# Mutations in a nanobody modeled against a MarR family regulator

Target, a MarR family transcriptional regulator from Burkholderiales: MMPAELPAFKVIQKLGRTYRAMLSSFDASLGQPLPRWRILLALHQQGEVSQKQLVEDLRIDPAALTRQVKAMQNLGLIVRRPDERDNRLTNVSLTQQGIDVVLQILPRRAAFFDQMLSDLSADDVETLGRLLDKLERRLSTGMLDAPSGKSGGRLRAASPSTDTA

Starting nanobody (VHH): QVQLVESGGGLVQAGGSLRLSCAASGFTGAITMAAWYRQAPGKEREWVAAIWLSDGRTKYADSVKGRFTISRDNAKNTVYLQMNSLKPEDTAVYYCYVFQGNDYWGQGTQVTVSA

Computed backbone of the complex, before any changes:
């Protein structure tokens, strides 16, 4: 047993378990897997976008996105077509059936997350968001900075913000 | 602070008309989509009409096509639902919805259609 490291390790385990529980509950409650819903919502917000842009916006593995987009096309939720200006890009947009799914899920999604967060105060939610942002930033940008025996001061301004979900 | 305020609901006889308004305030950027939803007692909230504010494209549920029209007034930051040829089945609380990164809902306005 490693007592000094156990609380931190437990927090990371809880993060993973919480995310998996959210995925399972989301699908069961709304009839669409959360990863698919993220794509539907992005297309709802932005209209037609390239698969490359979706990868960047959603921070999803490109192969996973391609599999999801192909599955969604087979379900009649989206259409894919070559971009008019750069035919190396594949553009994705919602069909009428895809729009119907989005419009039906929106109120259920709002209720789902209200209930999921119902035991947390507004301050709790804000704090959780800040802590997750710090972790995400570290994993995205700072993992290559090896710690030394001294704190190396950075004199630069804060990193730019990144938007998710 | 973001607010959506619905108005224009009320009691109307079957075959009549109502116009709902949704005044939006407190948004810090362009609203991308607005919609009207309705909820009858004991039923789930369902979408009725949607408008995409970037291009003015609209979409209607099959149950209201040809009878309802969604529109907007950008100068007043207001979304409307014109409801014609009303039926008792249209009786519900009507909710304004706006999407701008998050979901925003109004408090609802009651529409009652008597036979």
């Amino acid at each position: 047993m490693m007592p000094a490291e156990l609380p931190a390790f437990k927090v990371i385990q809880k993060l993973g378990r919480t995310y998996r529980a959210m995925l399972s509950s989301f699908d069961a409650s709304l009839g669409q897997p959360l990863p698919r819903w993220r794509i539907l919502l992005a297309l709802h917000q932005q209209g037609e976008v390239s698969q490359k842009q979706l990868v960047e916006d959603l921070r999803i593995d490109p192969a996973a996105l391609t599999r999801q987009v192909k599955a969604m096309q087979n379900l009649g939720l989206i259409v894919r077509r070559p971009d008019e200006r750069d035919n190396r890009l594949t553009n994705v947009s919602l069909t009428q059936q895809g729009i119907d799914v989005v419009l039906q899920i929106l109120p259920r999604r709002a209720a789902f997350f209200d209930q999921m967060l119902s035991d947390l105060s507004a301050d709790d939610v804000e704090t959780l968001g800040r802590l997750l942002d710090k972790l995400e930033r570290r994993l995205s940008t700072g993992m290559l900075d090896a710690p030394s025996g001294k704190s190396g001061g950075r004199l630069r301004a804060a990193s730019p913000s990144t938007d998710t979900a | 602070q973001v607010q959506l305020v619905e108005s224009g609901g009320g009691l109307v006889q079957a075959g009549g008309s109502l116009r709902l308004s949704c005044a939006a305030s407190g948004f810090t950027g362009a609203i991308t989509m607005a919609a009207w939803y309705r909820q009858a007692p004991g039923k789930e909230r369902e979408w009725v009409a949607a408008i995409w504010l970037s291009d003015g494209r609209t979409k209607y549920a099959d149950s209201v096509k040809g009878r309802f029209t969604i529109s907007r007034d950008n100068a007043k930051n207001t979304v409307y639902l014109q409801m014609n040829s009303l039926k008792p089945e249209d009786t519900a609380v009507y909710y304004c919805y706006v999407f701008q990164g998050n979901d925003y809902w109004g408090q609802g306005t009651q529409v009652t259609v008597s036979a």

The site lay on target helices. In the starting model, binder CDR residues surrounded target L41, H44, Q45, Q96, I99, D100, L106 and R109, while framework residues Y37, E44, R45, W47 and W105 together met target L103, Q104, P107 and R108.

All structures and binding effects described here were computed, not measured. Numbering is sequential along each chain, rather than by an antibody scheme. Mutations always refer to the binder, and each candidate was made from and compared with the current lead, initially the starting nanobody.

## 1. A34M and G101D

A34M (CDR1) with G101D (CDR3) was predicted to render the binder more potent. Position 34 had no persistent target contact before or after, and position 101 only grazed target Q45. Nearby, binder M33 gained packing against target L103 as binder A50 lost it, and binder F99 reached target L106. The benefit may therefore have been indirect, through the positioning of neighboring side chains. Both mutations were carried forward.

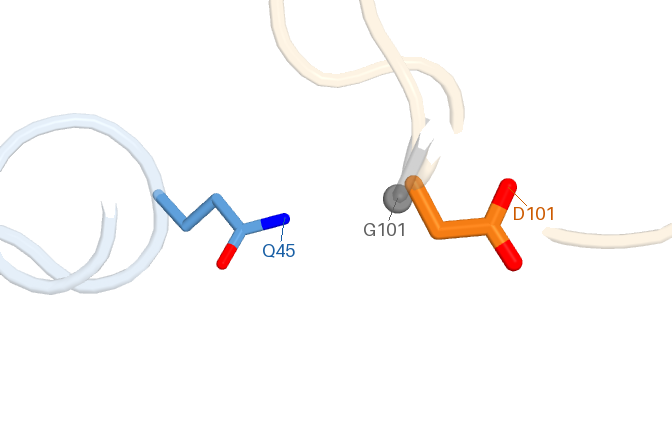
G101D beside target Q45, with the old side chain gray, the new one orange and target residues blue, as in all close-ups. Here and below, any dashes link polar atoms that lie close in one sampled model; the description keeps to bonds found in a majority of the models.

## 2. M33V and F99N

Modeling suggested that, upon M33V (CDR1) and F99N (CDR3), the binder lost much of its affinity. No reliable binding arrangement emerged. M33 had lain against target H44 and L103, and F99 against target L41, H44, Q45 and L106. Shorter valine and polar asparagine probably could not cover this largely nonpolar surface.

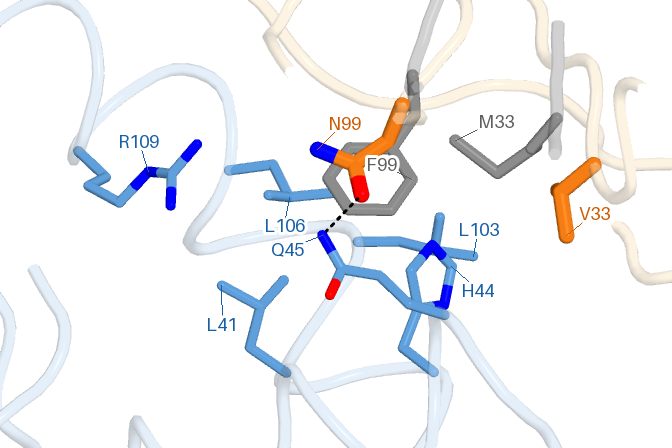
F99N and M33V with target L41, H44, Q45, L103 and L106.

## 3. W52V and Y97E

In the W52V (CDR2), Y97E (CDR3) mutant, predicted binding was greatly diminished, and the complex could not be modeled with confidence. W52 had hydrogen-bonded to target H44 and packed against it and target I99, while Y97 had rested on target L106. Valine lacks the indole's breadth and hydrogen-bond donor, and glutamate would bring charge beside a leucine. Either could have been responsible.

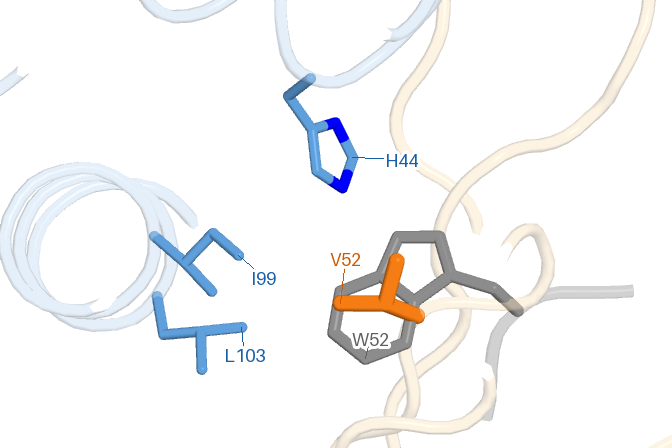
W52V with target H44, I99 and L103.

## 4. T32N and N102T

T32N (CDR1) with N102T (CDR3) probably made a worse binder, according to the model. Position 32 kept a faint contact with target Q45 but not H44, and position 102 lost its marginal contact with target R109. Binder F99 exchanged packing on target H44 for R109, suggesting that peripheral mutations could disturb this central ring.

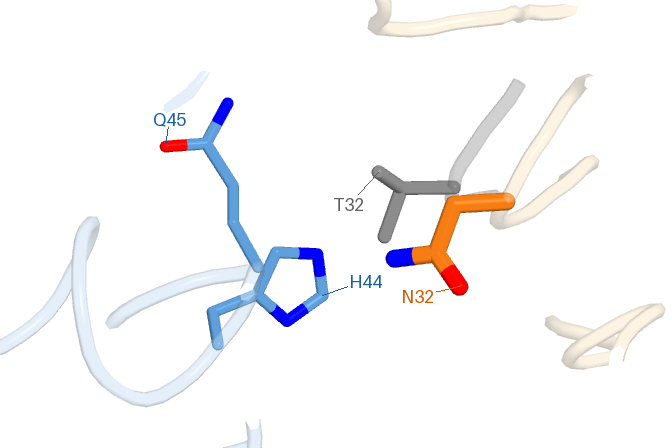
T32N with target H44 and Q45.

## 5. K59D and N102D

K59D (CDR2) with N102D (CDR3) was predicted to render the binder far less potent, and no dependable pose was found. K59 had formed a salt bridge with target D100, hydrogen-bonded to target Q96 and packed against target I99 and L103. Aspartate would replace that attraction to D100 with repulsion, a plausible cause, although the effect of changing N102, at the fringe of target R109, was not separable.

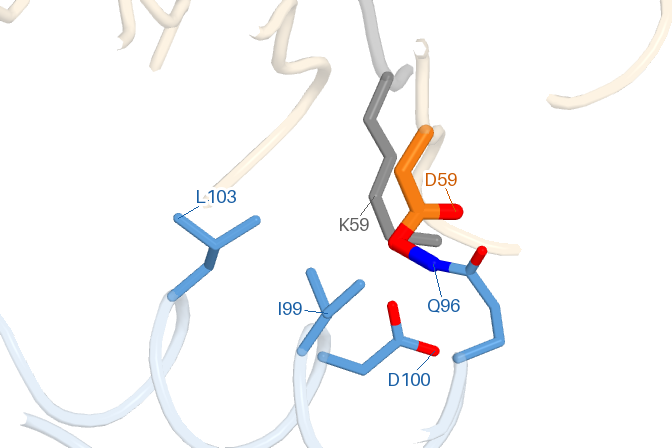
K59D with target Q96, I99, D100 and L103.

## 6. T32A and D103G

Upon T32A (CDR1) and D103G (CDR3), the binder roughly retained its modeled affinity. Alanine gave up light contacts with target H44 and Q45, and glycine removed the salt bridge to target R109. Binder E44 gained packing on target R108, while binder W52 and F99 lost packing on target H44 and L106, respectively. The salt bridge thus appeared dispensable, but the current lead was kept.

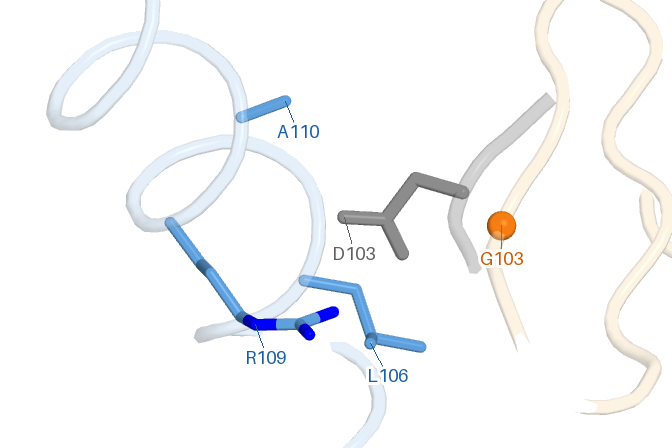
D103G with target L106, R109 and A110.

## 7. F99Y and D103Y

With F99Y and D103Y, both in CDR3, computed binding fell sharply and the binder's placement became uncertain. The first added a hydroxyl to the ring lying among target L41, H44, Q45 and L106. The second put a bulky ring in place of the acid paired with target R109. Crowding at either position was possible.

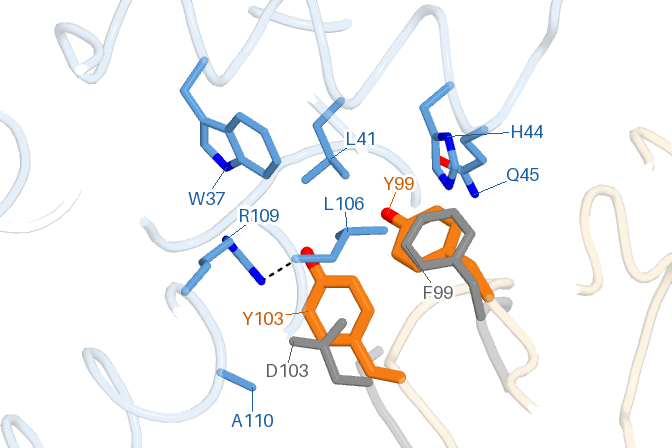
F99Y and D103Y with target residues including L41, H44, Q45, L106 and R109.

## 8. N102E and D103W

The CDR3 pair N102E and D103W was expected to give a much worse binder, and yielded no credible complex. N102 had only skimmed target R109, so glutamate there might not have replaced the salt bridge from D103. Since that bridge had appeared dispensable, tryptophan's bulk or the new charge at 102 seemed likelier causes than its loss.

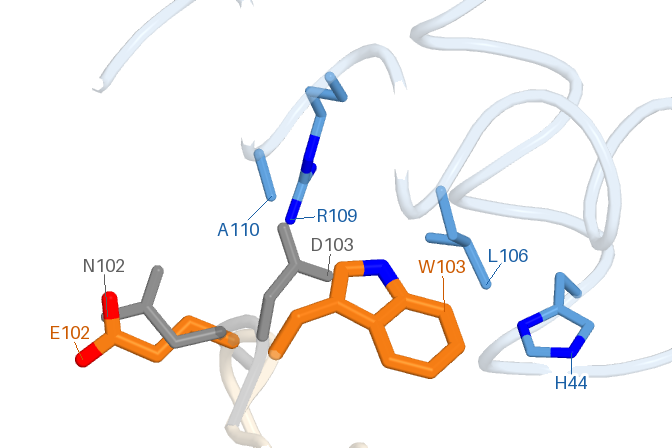
D103W and N102E, with the variant laid onto the earlier design's pose, near target H44, L106, R109 and A110.

## 9. N102Q and D103M

N102Q with D103M rendered the binder far less potent in the prediction. Q102 made no lasting contact, and M103 traded the salt bridge with target R109 for packing on target L106 and P107. The binder shifted: its W47 reached target I99, and its W52 met target Q46 and the Q45 backbone. However, binder M33 left target L103, and binder Y37 lost both its hydrogen bond to the L103 backbone and its packing on P107. The new hydrophobic contacts apparently did not compensate.

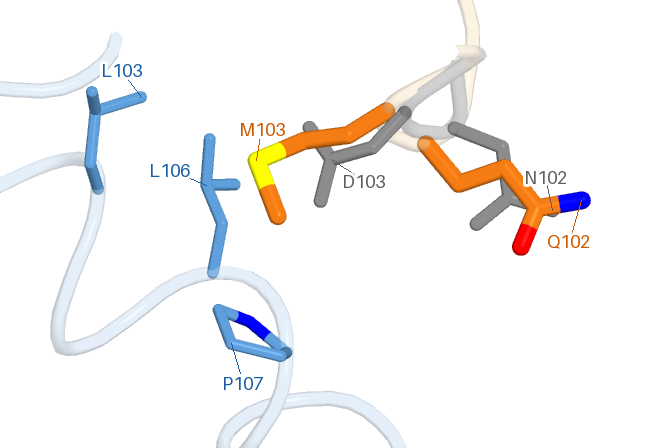
D103M and N102Q, with the old binder laid onto the new pose, near target L103, L106 and P107.

## 10. Y97S and F99T

Modeling suggested a large loss of affinity upon Y97S and F99T, with no trustworthy pose. Both CDR3 rings had covered target L106, and F99 had also met target L41, H44 and Q45. Small hydroxyl-bearing side chains would probably leave this patch unfilled.

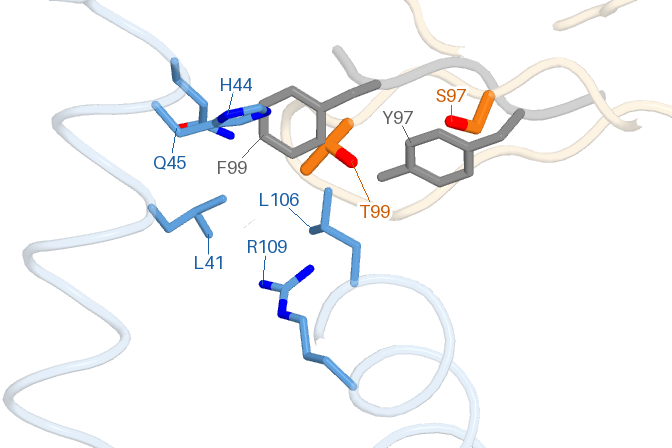
F99T and Y97S with target L41, H44, Q45, L106 and R109.

## 11. W52R and F99Y

In the W52R, F99Y mutant, predicted binding was severely diminished, and the model did not settle on a convincing complex. Arginine put a flexible cation where the indole had met target H44 and I99, while tyrosine added polarity near target L41 and L106. Both mutations altered side chains flanking target H44, so their effects could not be distinguished.

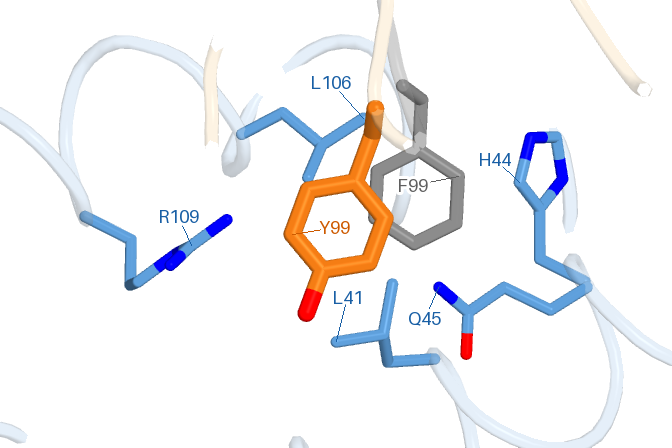
F99Y with target L41, H44, Q45, L106 and R109.

## 12. A50N and F99Y

A50N (CDR2) with F99Y probably produced a far worse binder, as modeled. Y99 kept the contacts that phenylalanine had made, while N50 lost alanine's slight contact with target L103. The pose moved, and binder W52 gained a hydrogen bond to the target H44 backbone. Binder M33 lost its packing on target L103, and binder Y37 and K59 lost their hydrogen bonds to target L103 and Q96, respectively. Tyrosine could thus occupy the site, although perhaps at a cost elsewhere; a polar residue beside target L103 was an equally plausible cause.

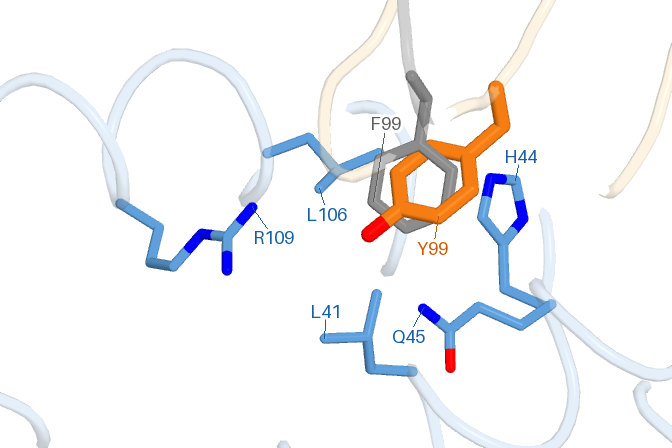
F99Y beside target L41, H44, Q45, L106 and R109.

## 13. W52I and Y97F

W52I with Y97F was predicted to make the binder much less potent. F97 still packed against target L106, and binder A50 regained packing on target L103. I52 kept target I99 but lost both the packing and the hydrogen bond to target H44. This pointed to the missing indole, consistent with the valine and arginine candidates, although Y97F was not tested alone.

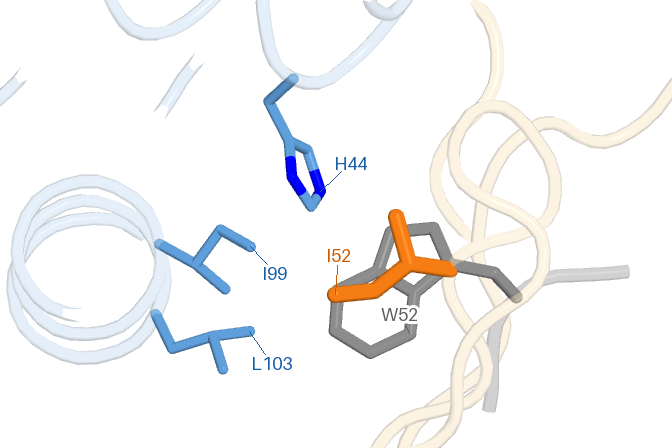
W52I beside target H44, I99 and L103.

## 14. R57S and D103G

Modeling suggested that, upon R57S (CDR2) and D103G, the binder gained affinity. Neither arginine nor serine at 57 made a sustained target contact, and glycine again removed the salt bridge to target R109. The contacts did not explain the gain. D103G had been about neutral alongside T32A, so the partner mutation seemed to matter, but neither change was isolated. Both were carried forward into the new lead.

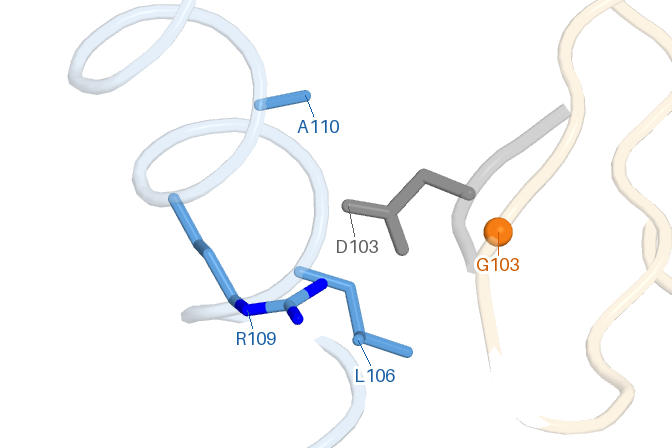
D103G near target L106, R109 and A110.

## 15. M33Y and N102I

In the M33Y, N102I mutant, computed binding was much weaker, and no pose could be assigned reliably. A rigid tyrosine may have fitted poorly where flexible methionine had spanned target H44 and L103. Isoleucine also replaced a polar residue at the edge of target R109, and may have affected the CDR3 loop.

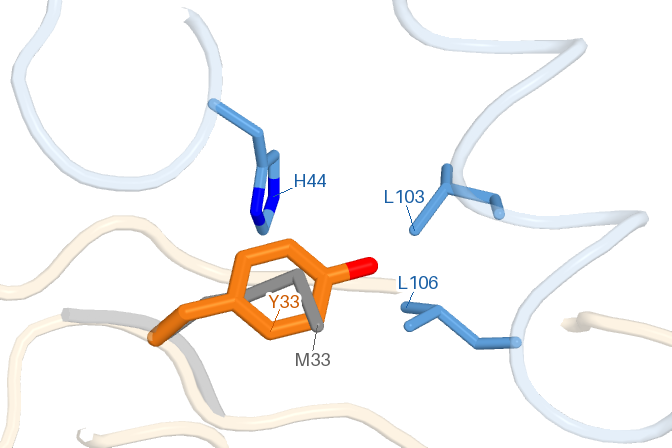
M33Y, with the variant laid onto the earlier design's pose, near target H44, L103 and L106.

## 16. M33V and K59F

M33V with K59F was expected to yield a far worse binder. V33 reached target H44 but no longer L103. F59 kept target I99 but lost the hydrogen bond to target Q96 and the salt bridge to target D100. Binder W47 picked up packing and a hydrogen bond with D100, while binder R45 left target P107 and binder W52 lost its hydrogen bond to target H44. Reduced reach at 33 and lost charge at 59 may both have contributed.

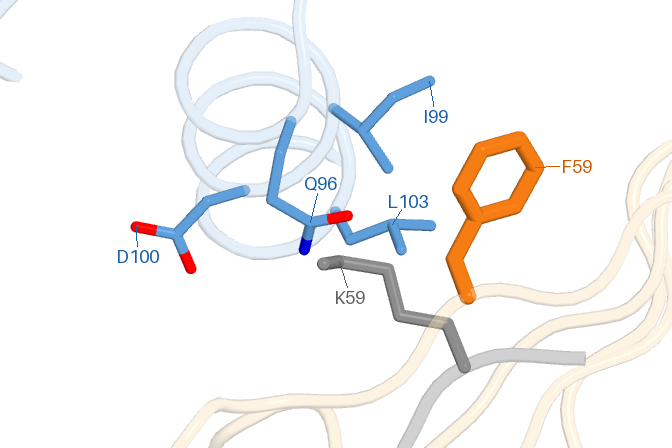
K59F with target Q96, I99, D100 and L103.

## 17. K59M and D101G

K59M with D101G rendered the binder less potent in the model. Methionine packed against target Q96, I99 and D100, resembling lysine in shape but lacking its hydrogen bond and salt bridge. Position 101, restored to glycine, still brushed target Q45. Binder W47 gained a hydrogen bond to target D100, and binder W52 lost the one to target H44. Packing at 59 seemed an incomplete substitute for charge, although the reversion may also have cost something.

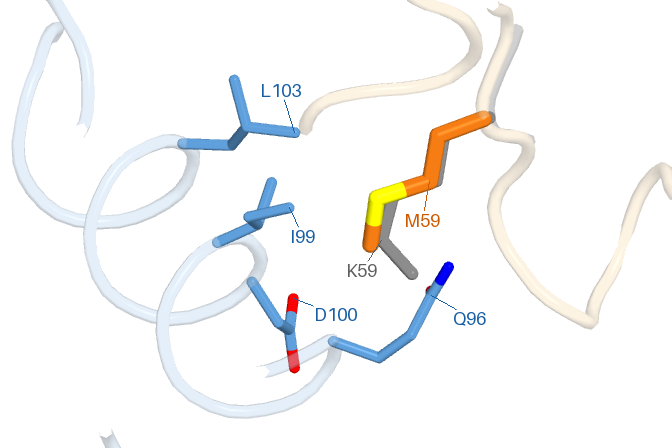
K59M beside target Q96, I99, D100 and L103.

## 18. K59Q and D101H

Upon K59Q and D101H, the binder lost much of its predicted affinity. Q59 kept only the packing on target I99, and H101 no longer touched target Q45 consistently. Binder W47 moved from target Q104 to D100, and binder Y97 gained target P107, while binder M33 and R45 lost target H44 and P107, respectively. A neutral amide apparently could not stand in for lysine, although histidine's share remained unknown.

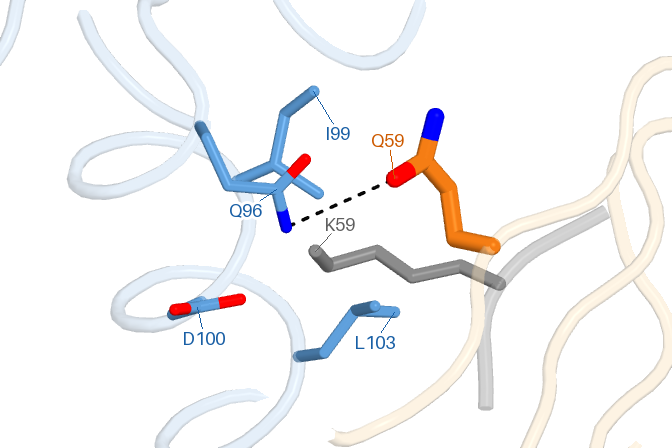
K59Q near target Q96, I99, D100 and L103.

## Final design and what the target favors

The best design was candidate 14, carrying A34M, R57S, G101D and D103G: QVQLVESGGGLVQAGGSLRLSCAASGFTGAITMMAWYRQAPGKEREWVAAIWLSDGSTKYADSVKGRFTISRDNAKNTVYLQMNSLKPEDTAVYYCYVFQDNGYWGQGTQVTVSA

Its predicted binding was far better than that of the starting nanobody, with moderate confidence in the interface. None of the four mutated side chains made a substantial target contact. The final model also showed the backbone of binder Q100 hydrogen-bonded to target Q45, and binder W105 packed against target A110 as well as P107.

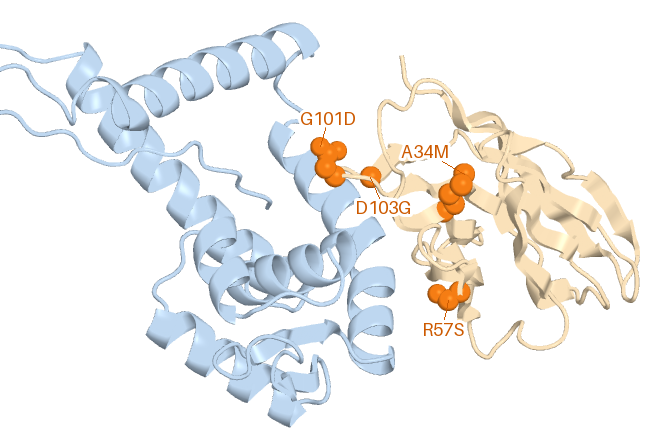
The final complex, with the target pale blue, the binder pale orange and side chains that differ from the start as orange spheres.

The predictions favored a hydrophobic, aromatic center with specific polar anchors. On the binder, this meant phenylalanine at 99 against target L41, H44, Q45 and L106; an aromatic ring at 97 over target L106; flexible methionine at 33 between target H44 and L103; tryptophan at 52 to cover target I99 and hydrogen-bond to H44; and lysine at 59 to pair with target D100 and Q96. Binder framework residues Y37, E44, R45, W47 and W105, which were never mutated, held target L103, Q104, P107, R108 and A110. Both candidates that shifted pose lost the Y37 hydrogen bond to the target L103 backbone.

The predictions disfavored shrinking the central side chains or making them polar, removing the positive charge at 59, and placing large residues at binder position 103, where glycine was accommodated despite the lost salt bridge. Every candidate that replaced binder N102 also fared worse in the model. Because mutations came in pairs, these preferences remained inferences.